Researcher: A helical phenylalanine, flanked by other hydrophobic residues, marks the site on our target, an ABM domain-containing protein. The design is a 69-residue minibinder.

The target sequence is: MKIFIRTFAAILTAMVITFPTMAFADSAYLEITLKIDSPDRGAAAGVYSKYKQPFLNEITGAKSKELLIREDDVQVLHGFSSLAEAEAYLSSELFNNDVVVGLKPYLKAAPEVRVYSVF

The starting binder is: SLKPTEAERQYYIRLIRYLLRRGKLSPVHEEMAKGYLSILEDNDEAAMEFIYESVFKRFLLTAIRQAAQ

A model of the two together, with the target as the first chain:
């Protein structure tokens, strides 16, 4: 029993040591896609602009924030250091008390919210 | 649904309070739990519309697994 447990521990330790450590970017992206009619896009872009720097300064793991525009919708693409930090942003006061409140008047449908890990 | 029913909301409040009391959540998941608890206790329907079907249920699964360890 004790010898077997020590052997497994040694094998597991050796496997960690002998495998090359790959430096994966443990980063993630959060996509929030919004249906906003053309007359309201200026005001919605204003909300994005107002909260971009607070996001980058205050949100743990925040790396980037970009507004993406096409004919049918707009998307805010957020970069994070990790998946968990991306998900934690969605429970933050900045998102829920400021961003959500600011965007709500302009939304035509429920937002689409997707989180991606970077491989 | 885009938000929980009132019965579901009360259930999630009790569940998240329990998960926090277990003391097993990672630092990040503890932060998430406190934020979601505030959203639920305040009955913030607009915030729930953003997160309920997208990420909230995945958070619960992860938090439950942490608390079980």
């Amino acid at each position: 029993m004790k010898i077997f447990i020590r052997t497994f521990a040694a094998i597991l330790t050796a496997m960690v040591i002998t495998f090359p450590t790959m430096a994966f970017a443990d980063s993630a992206y959060l996509e929030i896609t919004l249906k906003i009619d053309s007359p309201d896009r200026g005001a919605a872009a204003g909300v994005y602009s107002k909260y971009k720097q607070p996001f980058l300064n205050e949100i743990t793991g925040a790396k980037s924030k970009e507004l993406l525009i096409r004919e049918d919708d707009v998307q805010v693409l957020h970069g994070f250091s990790s998946l968990a930090e991306a998900e934690a942003y969605l429970s933050s006061e900045l998102f829920n008390n400021d961003v959500v409140v600011g965007l709500k008047p302009y939304l035509k449908a429920a937002p689409e919210v997707r989180v991606y890990s970077v491989f | 649904s885009l938000k929980p029913t009132e019965a579901e909301r009360q259930y999630y409040i009790r569940l998240i309070r329990y998960l926090l009391r277990r003391g097993k959540l990672s630092p990040v998941h503890e932060e998430m739990a406190k934020g979601y608890l505030s959203i639920l206790e305040d009955n913030d329907e607009a915030a729930m519309e953003f997160i309920y079907e997208s990420v909230f249920k995945r958070f619960l699964l992860t938090a439950i697994r942490q608390a079980a360890q």

How do they meet?

Modeller: Every structure and outcome here is computed by a model, and none is measured in an experiment. Binder F50 sits against that phenylalanine, target F95, along with V100, L107 and P111. The binder's second helix lays V28, M32, Y36 and I39 along the target from A84 to N96. Each candidate is compared with the baseline, the best design so far.

Researcher: Binder E31, in the second helix, only grazes target S91. What does E31R do?

Modeller: It is predicted to bind far worse. The model cannot place this candidate reliably, so there are no contacts to explain why.

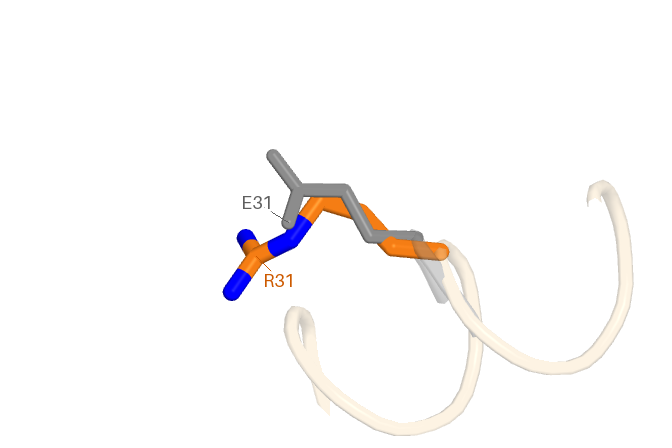
Binder mutation E31R, with the old side chain gray and the new one orange; target residues, blue in close-ups, are too distant to be drawn here. Each close-up shows one of several predicted models, with close polar atoms joined by dashes; the description keeps to bonds found in a majority of the models.

Researcher: Further along that helix, binder D42 has no lasting contact with the target. What about D42R?

Modeller: The calculation favors it, and it becomes the baseline. R42 hydrogen-bonds to target N97. Elsewhere, binder F50 gains target L34 and V113, and binder I51 meets target L90. Longer reach may help, as may removing a negative charge near an acidic stretch of the target.

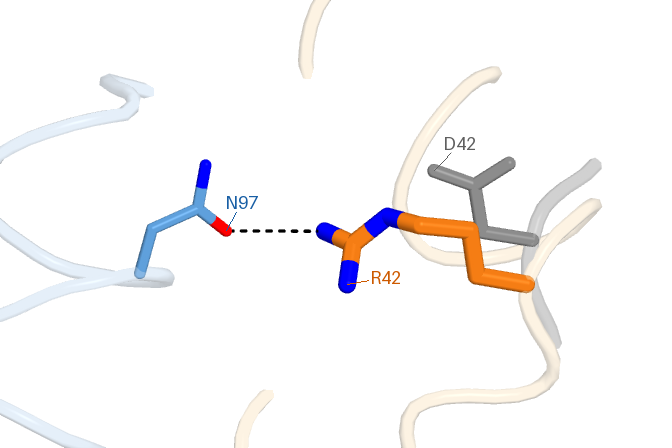
Binder mutation D42R beside target N97.

Researcher: With R42 in place, binder E31 still just brushes target S91. How does E31R fare here?

Modeller: It underperforms badly in silico. Again no dependable binding arrangement emerges, and the cause stays unclear.

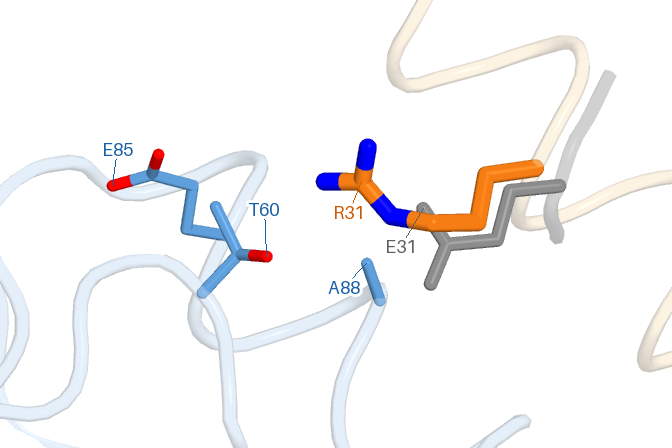
Binder mutation E31R with target T60, E85 and A88.

Researcher: Binder S38, also in the second helix, has no consistent partner. And S38R?

Modeller: This candidate is expected to be a stronger binder, so R38 is carried forward. It lies against target E93 and forms a salt bridge with it, and binder R42 now pairs with E93 too. Arginine probably spans a gap that serine cannot, bringing positive charge to the carboxylate.

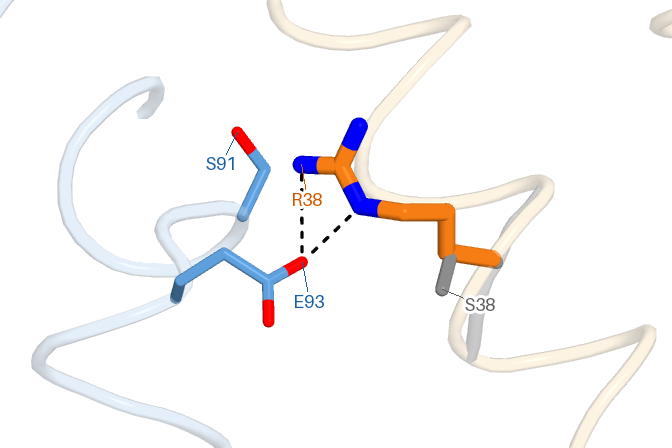
Binder mutation S38R with target S91 and E93.

Researcher: What if binder R38, now paired with target E93, becomes asparagine in R38N?

Modeller: That is predicted to diminish binding. N38 holds no steady contact, and the bridge from binder R42 to E93 goes as well. A short, neutral amide seems to lack both the reach and the charge.

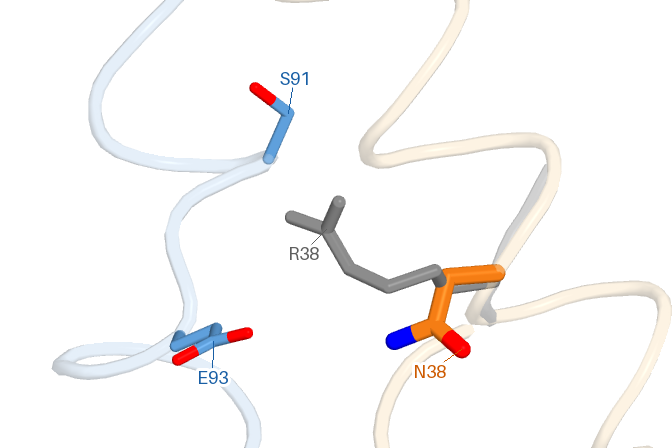
Binder mutation R38N with target S91 and E93.

Researcher: Binder M32 rests on target E87 and A88 from the second helix. What happens with M32R?

Modeller: The calculation strongly disfavors it. R32 keeps both neighbors and even forms a salt bridge with E87, which binder V55 now touches too, but binder V28 loses target A84. Burying a charge where methionine fits may cost more than the bridge returns.

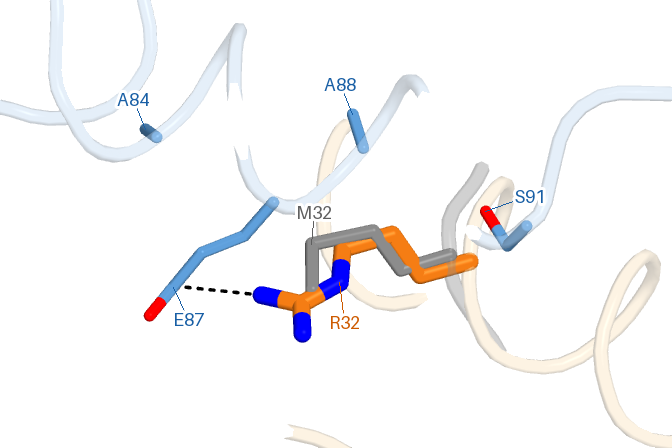
Binder mutation M32R among target A84, E87, A88 and S91.

Researcher: A turn earlier, binder V28 sits against target A84. How about V28A?

Modeller: A much weaker binder is expected, and its position on the target is uncertain. Valine's branched side chain plausibly fills space beside the small target alanine that A28 would leave empty.

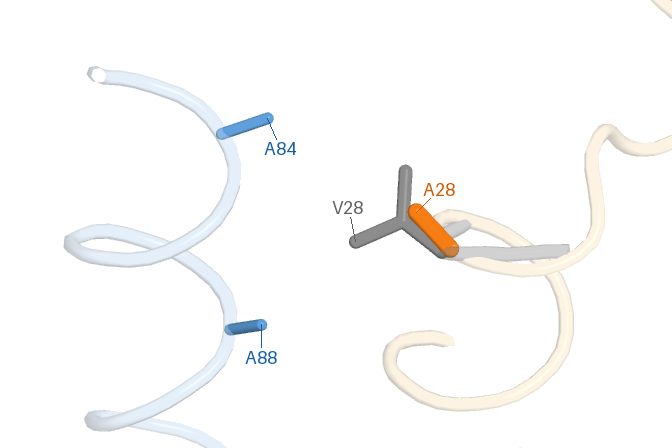
Binder mutation V28A, overlaid on the earlier design's pose, with target A84 and A88.

Researcher: In the fourth helix, binder R58 makes only glancing contact with target E87 in this baseline. What does R58N give?

Modeller: It underperforms in silico. N58 has no stable partner. Losing a longer-range attraction to E87 could matter, but so faint a contact explains little.

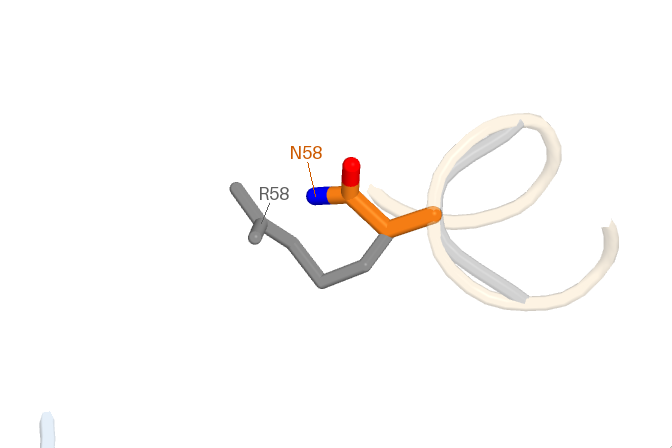
Binder mutation R58N, with the old binder overlaid on the new pose and no target residue near enough to draw.

Researcher: Back at binder R38 and its salt bridge to target E93, what about R38H?

Modeller: It is predicted to bind worse, so arginine stays. H38 makes no persistent contact, and binder R42 again loses its bridge to E93. Histidine is shorter and mostly uncharged, so the results with serine, asparagine and histidine all suggest a preference for a long, positive side chain.

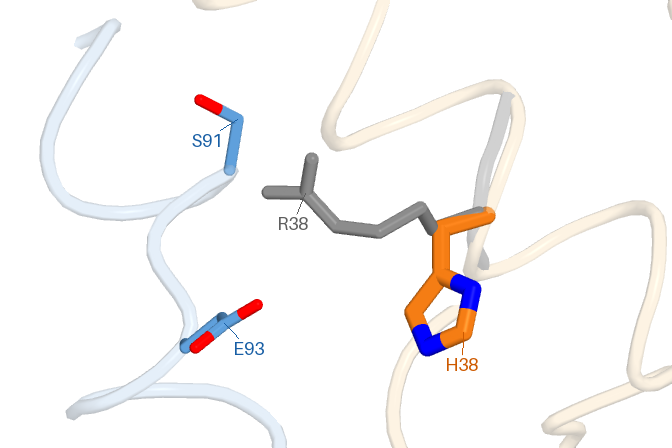
Binder mutation R38H with target S91 and E93.

Researcher: Binder Y36, in the second helix, leans on target S91. How does Y36L compare?

Modeller: It is predicted to diminish binding sharply, and the model finds no trustworthy placement. Leucine is hydrophobic too, but may be a poor substitute for tyrosine's broad ring or its hydroxyl.

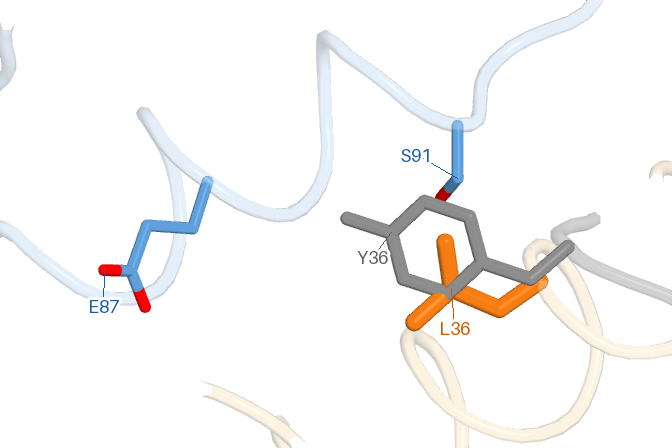
Binder mutation Y36L with target E87 and S91.

Researcher: The baseline carries R38 and R42, and binder E31 still skims target S91. What does E31R do in this setting?

Modeller: Here it outperforms the baseline in silico and is kept. R31 forms a salt bridge with target E85, and binder M32 extends to target A84. Only S38R separates this candidate from the previous one carrying E31R. Perhaps R38 steadies the helix enough for R31 to find its partner. A mutation's effect can reverse with its background.

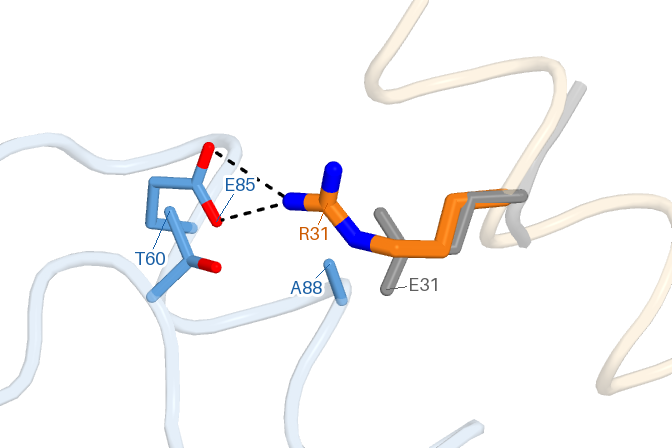
Binder mutation E31R with target T60, E85 and A88.

Researcher: Binder G35, midway along the same helix, is in marginal contact with target S91. What about G35Q?

Modeller: It is heavily disfavored by the calculation, with no reliable complex to inspect. Having no side chain, glycine probably lets the helix approach closely where glutamine would crowd the target.

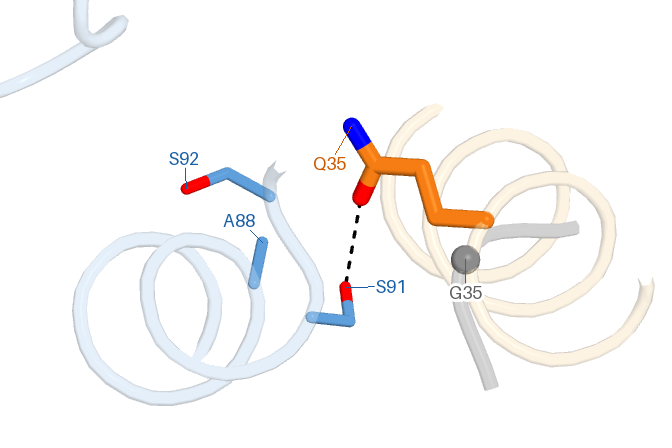
Binder mutation G35Q with target A88, S91 and S92.

Researcher: Binder M32 now nestles among target A84, E87 and A88. What follows from M32W?

Modeller: The candidate is predicted to bind far worse and cannot be docked with confidence. The rigid indole may be too bulky for a space that flexible methionine fits.

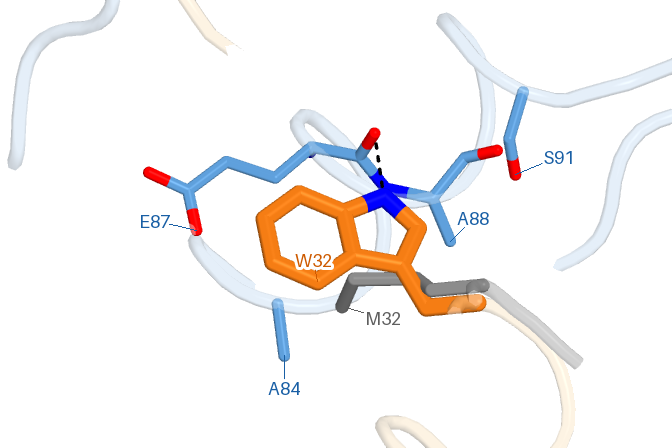
Binder mutation M32W among target A84, E87, A88 and S91.

Researcher: And M32R, starting from those same methionine contacts, now that binder R31 is present?

Modeller: Once more a much weaker binder is expected, this time without a credible placement. Together with the tryptophan result, that suggests a need for a nonpolar side chain of moderate size.

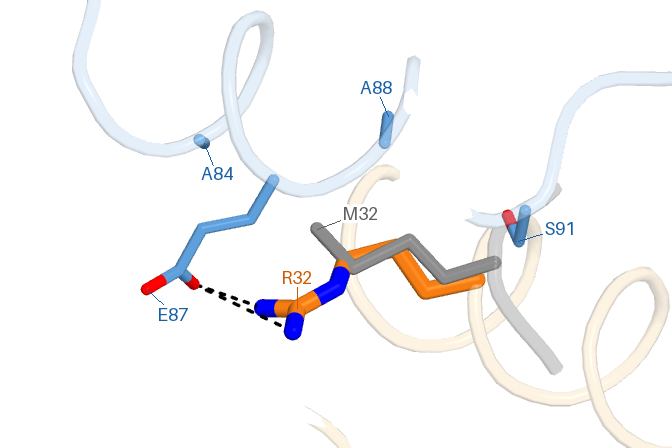
Binder mutation M32R among target A84, E87, A88 and S91.

Researcher: Binder Y52, in the loop between the third and fourth helices, has no regular target contact. What does Y52P do?

Modeller: It is predicted to boost binding and joins the baseline. P52 rests on target V113. Binder V28 gains target E85, binder R31 reaches target T60, and binder R38 hydrogen-bonds to the backbone of target S91. Meanwhile binder L2, I51 and S54 let go of target A110, L90 and V113, respectively. Proline may stiffen the loop and reseat the binder, so the benefit need not come from its own contact alone.

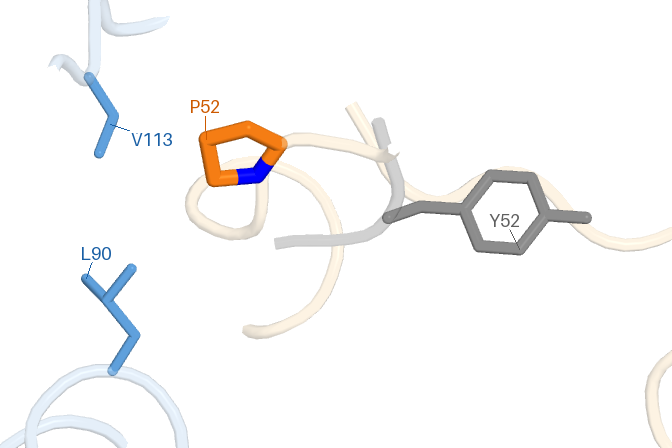
Binder mutation Y52P, with the old binder overlaid on the new pose, beside target L90 and V113.

Researcher: In this baseline, binder R42 only lightly touches target N97. How about R42M?

Modeller: Predicted binding is about the same, and R42 stays. M42 has no firm contact. Since methionine serves about as well here, the earlier gain from D42R may owe something to removing aspartate, or arginine may matter less now that R38 is present.

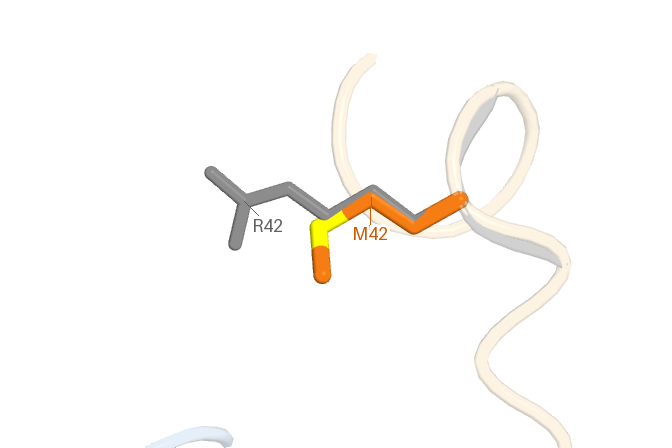
Binder mutation R42M, with the old binder overlaid on the new pose and no target residue near enough to draw.

Researcher: Binder R58 now lies against target E87 and forms a salt bridge with it. What about R58P?

Modeller: The two perform about equally in silico, so the baseline is unchanged. P58 makes no sustained contact and binder M32 loses target A84, while binder E49 gains target P111. These shifts may offset each other, but they don't explain why proline is tolerated when asparagine was disfavored on an earlier baseline.

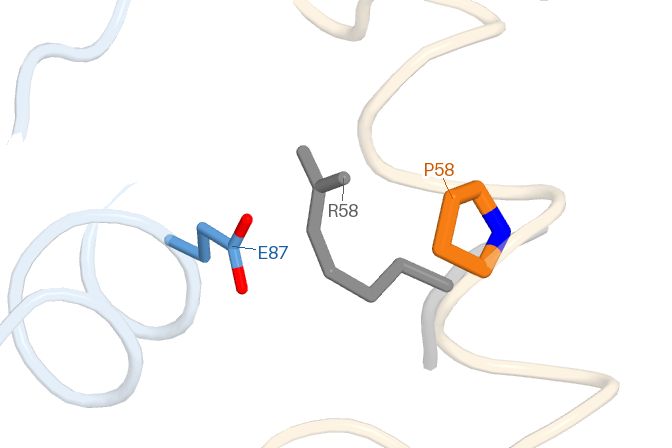
Binder mutation R58P beside target E87.

Researcher: Which design comes out best overall?

Modeller: The one combining E31R, S38R, D42R and Y52P. It is predicted to bind far better than the start, with a confidently modelled interface.

Its sequence is: SLKPTEAERQYYIRLIRYLLRRGKLSPVHERMAKGYLRILERNDEAAMEFIPESVFKRFLLTAIRQAAQ

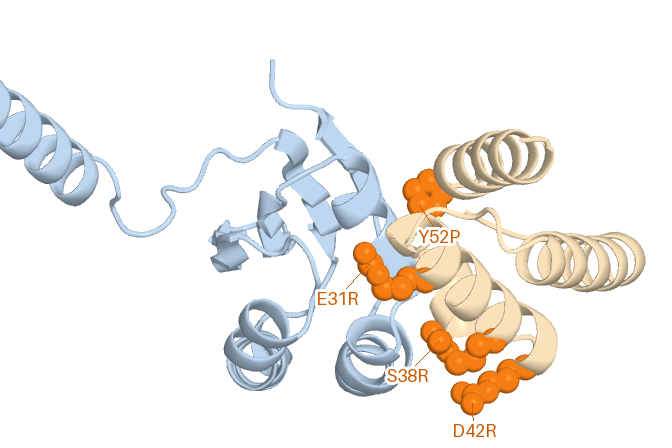
The whole final complex, with the target pale blue, the binder pale orange and the side chains that differ from the start as orange spheres.

Researcher: So what does this target want from a binder?

Modeller: The predictions favor a close-fitting helix along target A84 to S91, with branched valine at binder position 28, flexible methionine at 32, glycine at 35 and aromatic tyrosine at 36. Binder F50 occupies the hydrophobic patch of target I32, L34, F95, V100, L107, P111 and V113, though no candidate tests it. Nearby, proline is favored at loop position 52.

Around that core, the calculation favors long, positive side chains: binder R38 for target E93 and, once that is present, binder R31 for target E85. Binder positions 42 and 58 look more forgiving, although aspartate at 42 and asparagine at 58 fare worse than arginine. The predictions argue against shrinking V28 or R38, swapping Y36 for leucine, crowding G35, or putting charge or bulk at M32, even when a salt bridge is on offer.